User: A lone glutamate sits among three arginines at a site on Acinetobacter phosphohistidine phosphatase. What does this surface want from a 90-residue minibinder?

Target: MPNKKRLSVGDPVVYQNDLYPAYHNIGVVTEVSTNTLQVLWDKEQQPRIERLDRVRKAKANEVQAQCRIL

Starting binder: SSEEVKLLMKEIKNAYQQASKLKGKAKSEEQLISVERFMDRLEDYYILLIEAGKSDNKELSEIISKIIKIQRENDMEKLIKEFEKEANSQ

Advisor: Every structure and binding outcome here is a prediction drawn from a modelled interface, not a measurement. Each variant mutates the binder and is compared with the baseline, the best design so far. The starting binder has no reliable placement on the target.

User: What happens with p.Arg37Asn in helix 2 plus p.Gln71Glu in helix 3?

Advisor: The calculation disfavors the pair. Neither design docks convincingly, so contacts cannot assign blame.

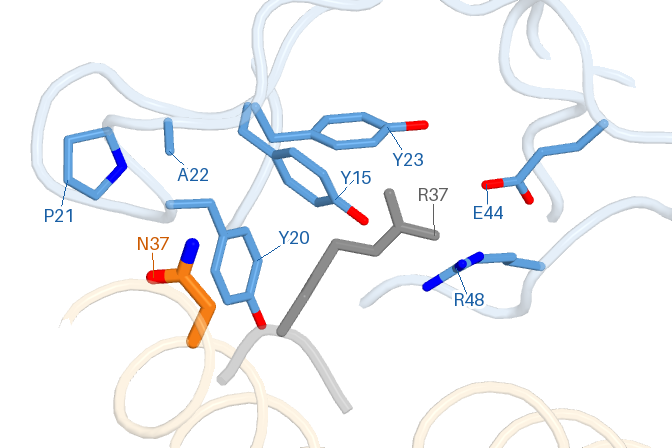
Mutation p.Arg37Asn, with the old side chain gray, the new one orange, and target residues including Tyr20 and Tyr23 blue. Throughout, dashed lines are the polar contacts of just the one model drawn; the discussion ignores those that don't recur across predictions.

User: And p.Leu60Arg with p.Lys78Glu, both in helix 3?

Advisor: Predicted binding is about the same. The binder remains unsettled despite the altered charges, and neither mutation is kept.

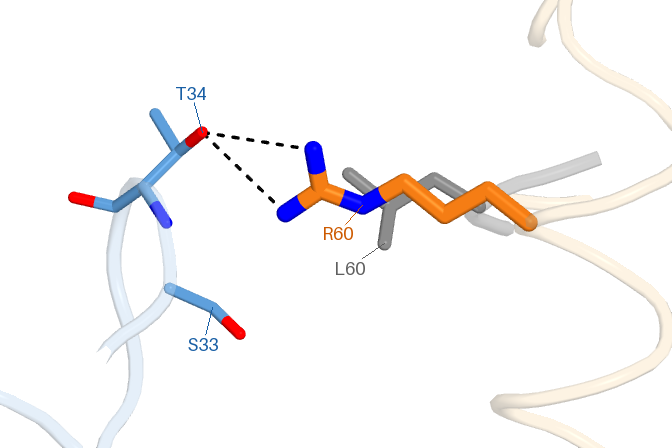
Mutation p.Leu60Arg with target Ser33 and Thr34.

User: What about p.Asp75Gln in helix 3?

Advisor: The calculation is essentially indifferent. Removing this negative charge leaves the placement uncertain.

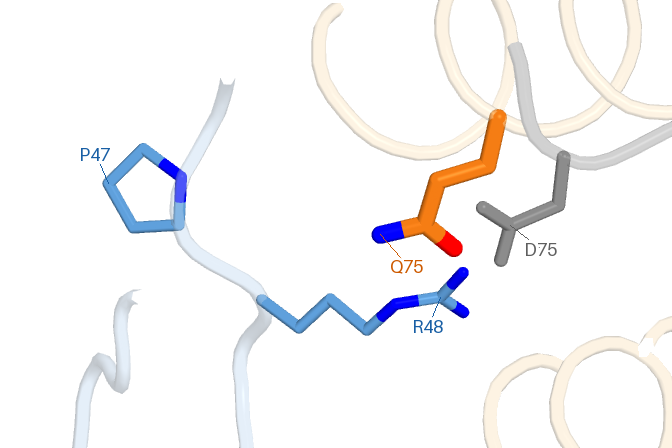
Mutation p.Asp75Gln with target Pro47 and Arg48.

User: How does p.Ile47Lys in helix 2 fare?

Advisor: It is predicted to weaken binding. An added positive charge may suit an arginine-rich site poorly, but there are no dependable contacts to confirm that.

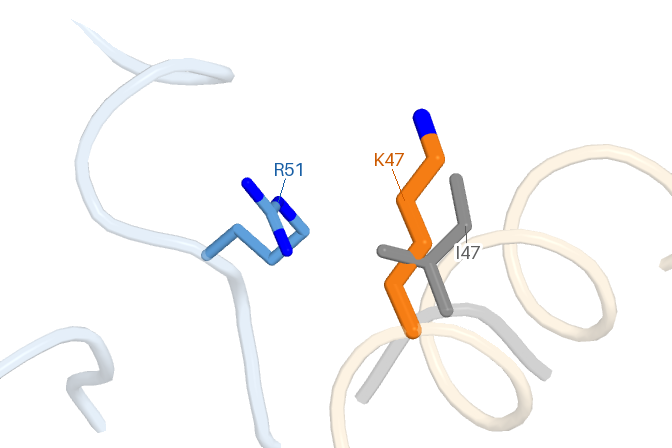
Mutation p.Ile47Lys with target Arg51.

User: What does p.Lys78Tyr do?

Advisor: The prediction hardly moves. The tyrosine finds no consistent partner on the target, and the starting design remains the baseline.

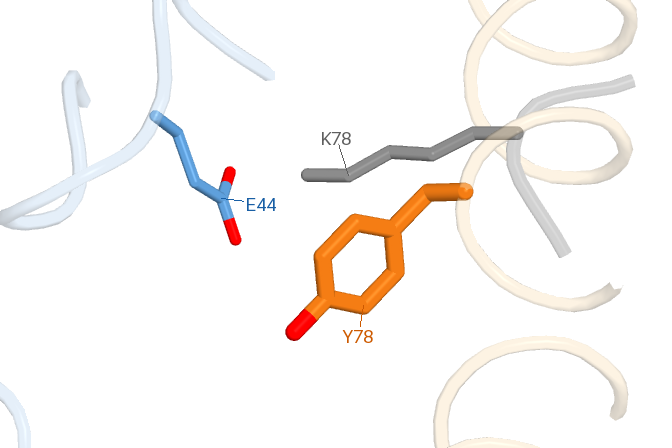
Mutation p.Lys78Tyr with target Glu44.

User: And p.Arg37His?

Advisor: The modelled interface improves, making this variant the baseline. The binder now adopts a defined placement, with its His37 against the target's loop residues Tyr20 and Tyr23. A compact aromatic ring plausibly fits these tyrosines better than a long, charged arginine.

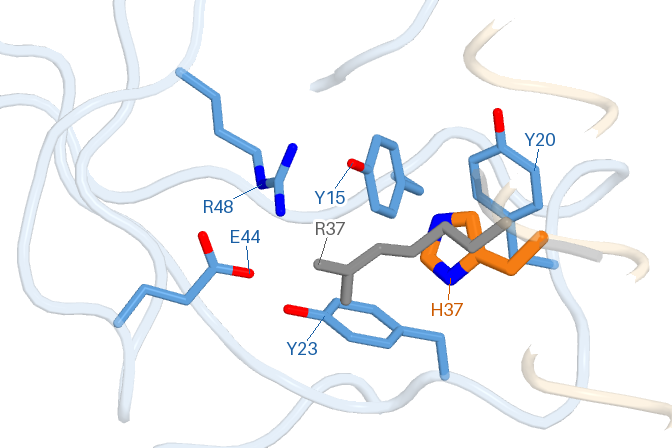
Mutation p.Arg37His with target residues including Tyr15, Tyr20 and Tyr23.

User: What comes of p.Tyr45Phe in helix 2?

Advisor: Predicted binding holds level, so the baseline stays. Binder Tyr45 only grazes target Arg48, and phenylalanine brushes Arg48 and Ile49. The hydroxyl seems to matter little here.

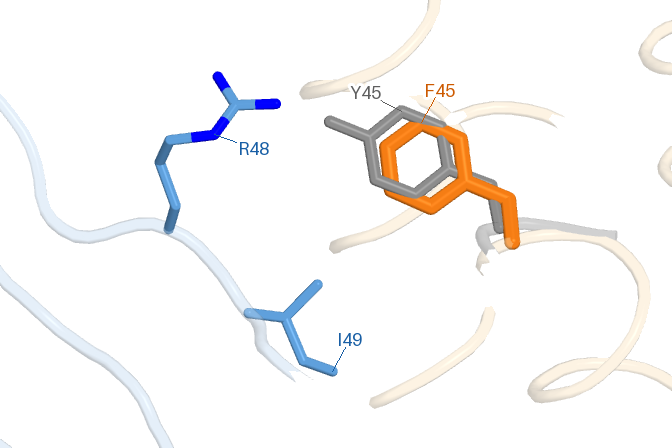
Mutation p.Tyr45Phe with target Arg48 and Ile49.

User: And next door, p.Asp44Asn?

Advisor: The modelled interface deteriorates. Binder Asp44 forms salt bridges with target Arg51 and Arg54, whereas with asparagine the binder loses its defined placement. The two side chains are similar in size, suggesting that the negative charge is valuable despite the nearby target Glu50.

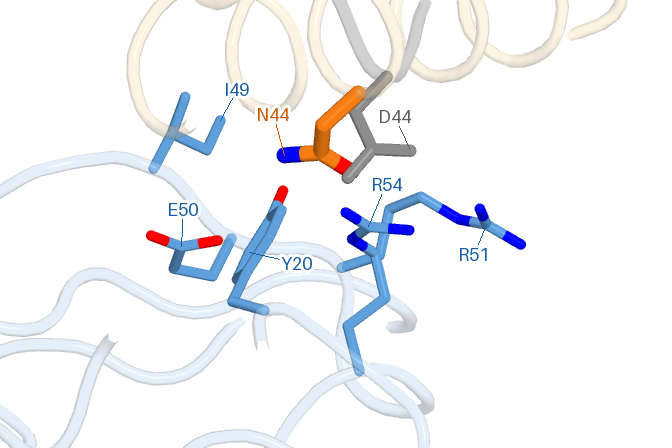
Mutation p.Asp44Asn with target residues including Glu50, Arg51 and Arg54.

User: How about p.Leu48Met in helix 2?

Advisor: It is predicted to strengthen binding greatly and joins His37 in the baseline. Leucine rests against target Ile49 and Arg51; methionine keeps both and also reaches Thr36 and Glu50. Its longer, unbranched side chain probably follows the surface of the target's strands more closely.

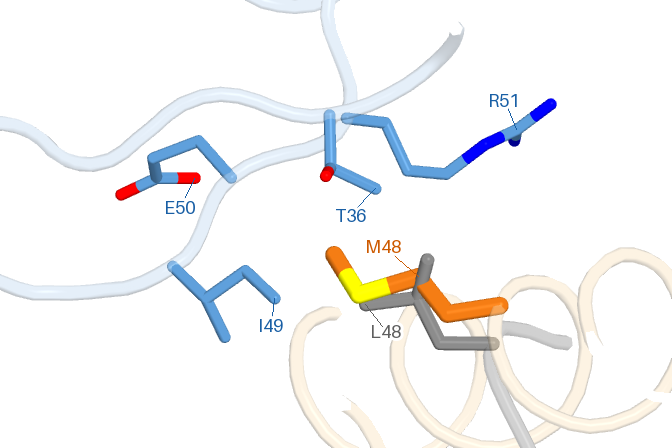
Mutation p.Leu48Met with target Thr36, Ile49, Glu50 and Arg51.

User: What does p.Gln71Glu do alone?

Advisor: The calculation strongly disfavors it. Binder Gln71 lies against target Arg48 and Ile49 and hydrogen-bonds to the Ile49 backbone; with glutamate, the docking becomes unreliable. Losing the amide's hydrogen-bond donor may be costly in this background, though the contacts cannot establish that.

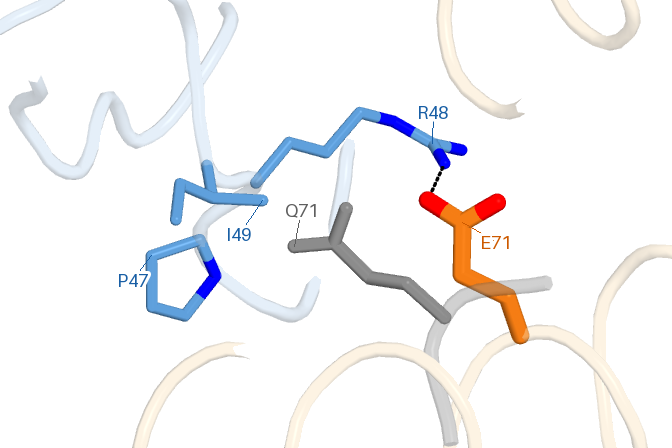
Mutation p.Gln71Glu with target Pro47, Arg48 and Ile49.

User: And p.Ile47Thr together with p.Gln71Glu?

Advisor: The modelled interface deteriorates sharply. Binder Ile47 leans on target Arg51, while the smaller, polar threonine makes no lasting contact. Binder Glu71 gains a salt bridge to target Arg48 but lets go of Ile49.

Elsewhere, binder Asp44 loses its hold on target Arg51 while gaining a hydrogen bond to Tyr20, and binder Tyr45 loses one to target Arg48. Loosening around Arg51 and Ile49 may explain the result, but threonine's share is not isolated.

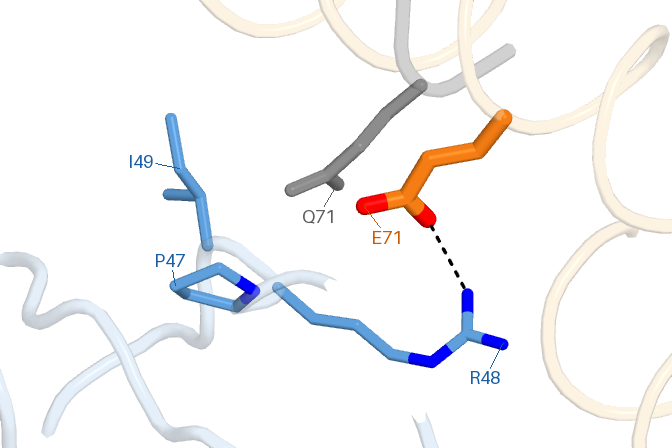
Mutation p.Gln71Glu in this variant, with target Pro47, Arg48 and Ile49.

User: And p.Leu60Glu together with p.Gln71Glu?

Advisor: This pair is favored by the calculation, and both mutations enter the baseline. Where binder Leu60 only skims target Ser33, glutamate hydrogen-bonds to Ser33 and Thr34, including the Thr34 backbone. Binder Glu71 forms a salt bridge with target Arg48 and retains the hydrogen bond to the Ile49 backbone.

Helix 2 also adjusts. Binder Ile33 gains contact with target Tyr23, and binder Arg41 trades packing against target Arg48 for a salt bridge with Glu50 and a hydrogen bond to the Ile49 backbone. Binder Asp44 no longer sits close to the like charge of target Glu50, although binder Tyr45 loses its hydrogen bond to target Arg48.

Since p.Gln71Glu alone is strongly disfavored on the same baseline, Glu60 makes the difference, perhaps by anchoring helix 3 to a loop rich in hydrogen-bond donors. Whether Glu71 then beats glutamine is untested.

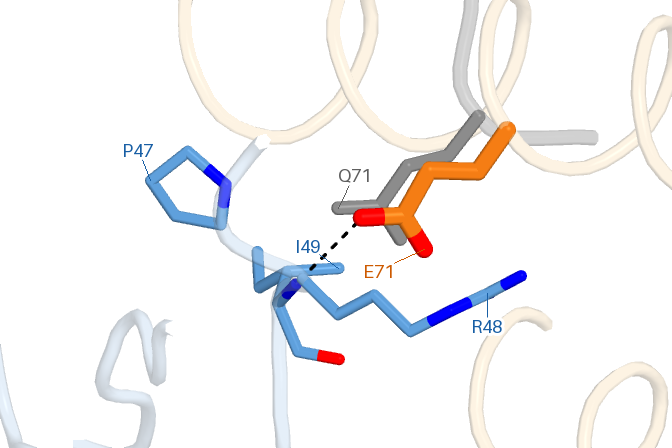
Mutation p.Gln71Glu shown alongside target Pro47, Arg48 and Ile49.

User: What follows from p.His37Asn?

Advisor: It is predicted to weaken binding. Asparagine keeps contact with target Tyr20 but loses Tyr23, and binder Ile33 parts from target Ala22 and Tyr23. New hydrogen bonds from binder Arg41 and Tyr45, to target Tyr15 and Arg48 respectively, apparently do not compensate. The histidine ring seems to help seat this end of the helix on the loop.

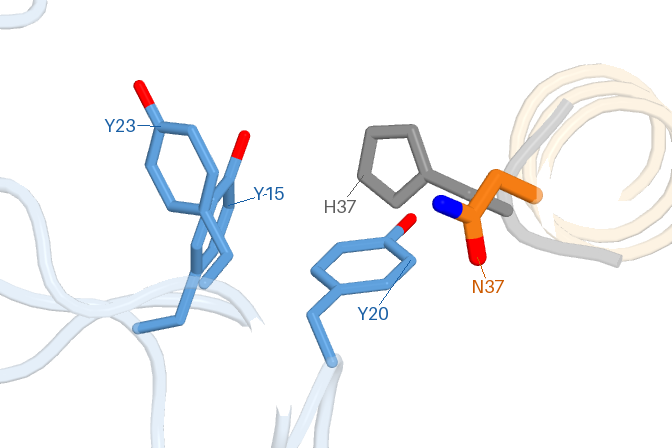
Mutation p.His37Asn with target Tyr15, Tyr20 and Tyr23.

User: What about p.Asp40Ile in helix 2?

Advisor: The modelled interface is about as good as before, so Asp40 stays. Both side chains rest on target Tyr20, suggesting that this contact needs no charge.

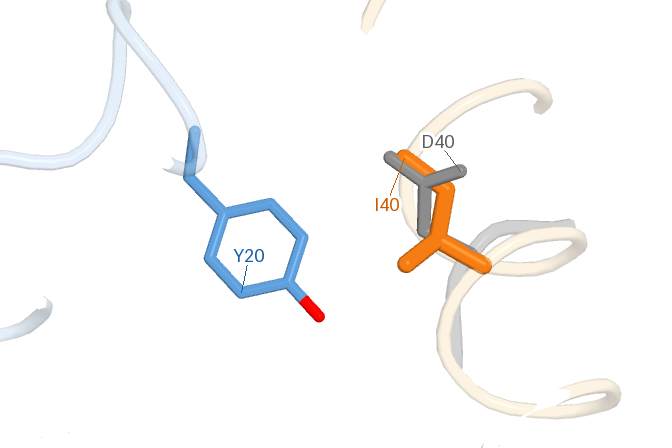
Mutation p.Asp40Ile with target Tyr20.

User: And p.Asp40Ile with p.Glu77Lys in helix 3?

Advisor: Predicted binding is again little changed, and neither is kept. Binder Ile40 still meets target Tyr20, while position 77 has no regular target partner with either charge. Binder Arg41 regains contact with target Arg48 without evident benefit.

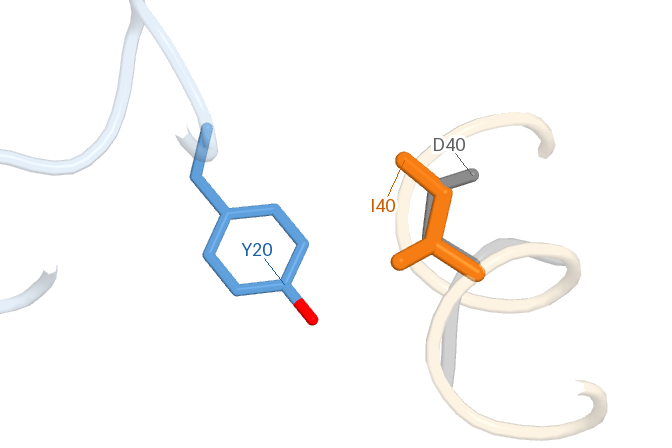
Mutation p.Asp40Ile in this variant, with target Tyr20.

User: How does p.Asp40Ile fare with p.Asp44Ser?

Advisor: The pair is predicted to weaken binding greatly. Binder Ile40 keeps the contact with target Tyr20, and binder Ser44 still touches target Arg51, but the salt bridges to Arg51 and Arg54 are gone. Because p.Asp40Ile alone is neutral, the serine is the likely cause, consistent with the asparagine result at that position.

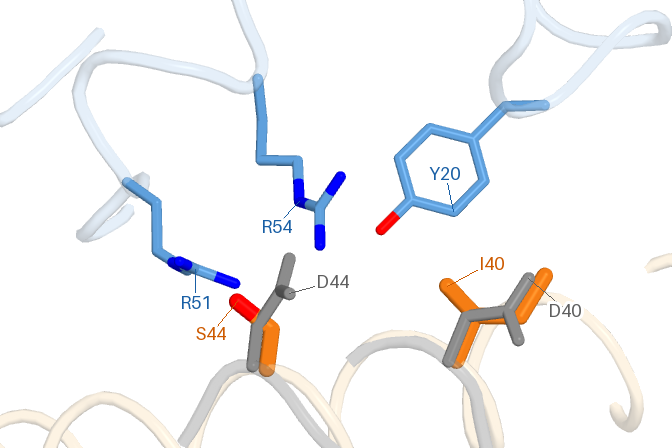
Mutations p.Asp44Ser and p.Asp40Ile with target Tyr20, Arg51 and Arg54.

User: Which design comes out best overall?

Advisor: The one carrying p.Arg37His, p.Leu48Met, p.Leu60Glu and p.Gln71Glu. The calculation favors it far above the start and models its interface with confidence.

Its sequence: SSEEVKLLMKEIKNAYQQASKLKGKAKSEEQLISVEHFMDRLEDYYIMLIEAGKSDNKEESEIISKIIKIERENDMEKLIKEFEKEANSQ

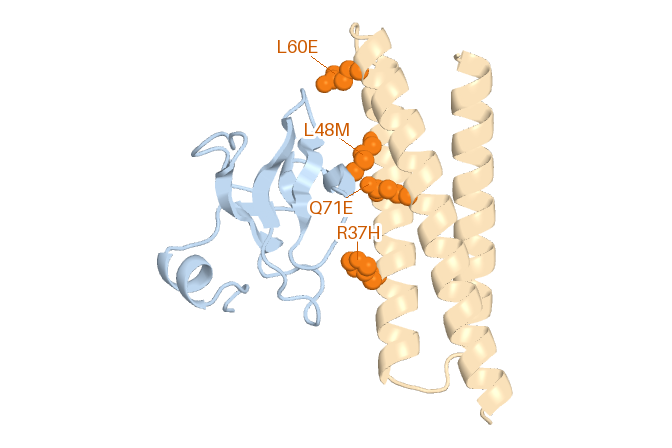
The whole final complex, with the target pale blue, the binder pale orange, and side chains that differ from the start as orange spheres.

User: So what does this target want from a binder?

Advisor: On binder helix 2, the predictions favor a histidine ring at 37 against target Tyr20 and Tyr23, a carboxylate at 44 for target Arg51 and Arg54, and a flexible, hydrophobic methionine at 48 across the strands. Binder Ile47 covers target Arg51, while binder Ile33 and Arg41 add contacts that no mutation tests directly.

On helix 3, they favor glutamate at 60 to accept hydrogen bonds from target Ser33 and Thr34, together with a polar residue at 71 that engages target Arg48 and the Ile49 backbone. In the final model, binder Ile64 and Ile67 also give target Ile49 hydrophobic partners, and binder Asp75 pairs with target Arg48.

The predictions argue against removing the charge at binder position 44, placing asparagine at 37 or lysine at 47, and introducing Glu71 without Glu60. Positions 40, 45, 77 and 78 appear tolerant of the substitutions tried.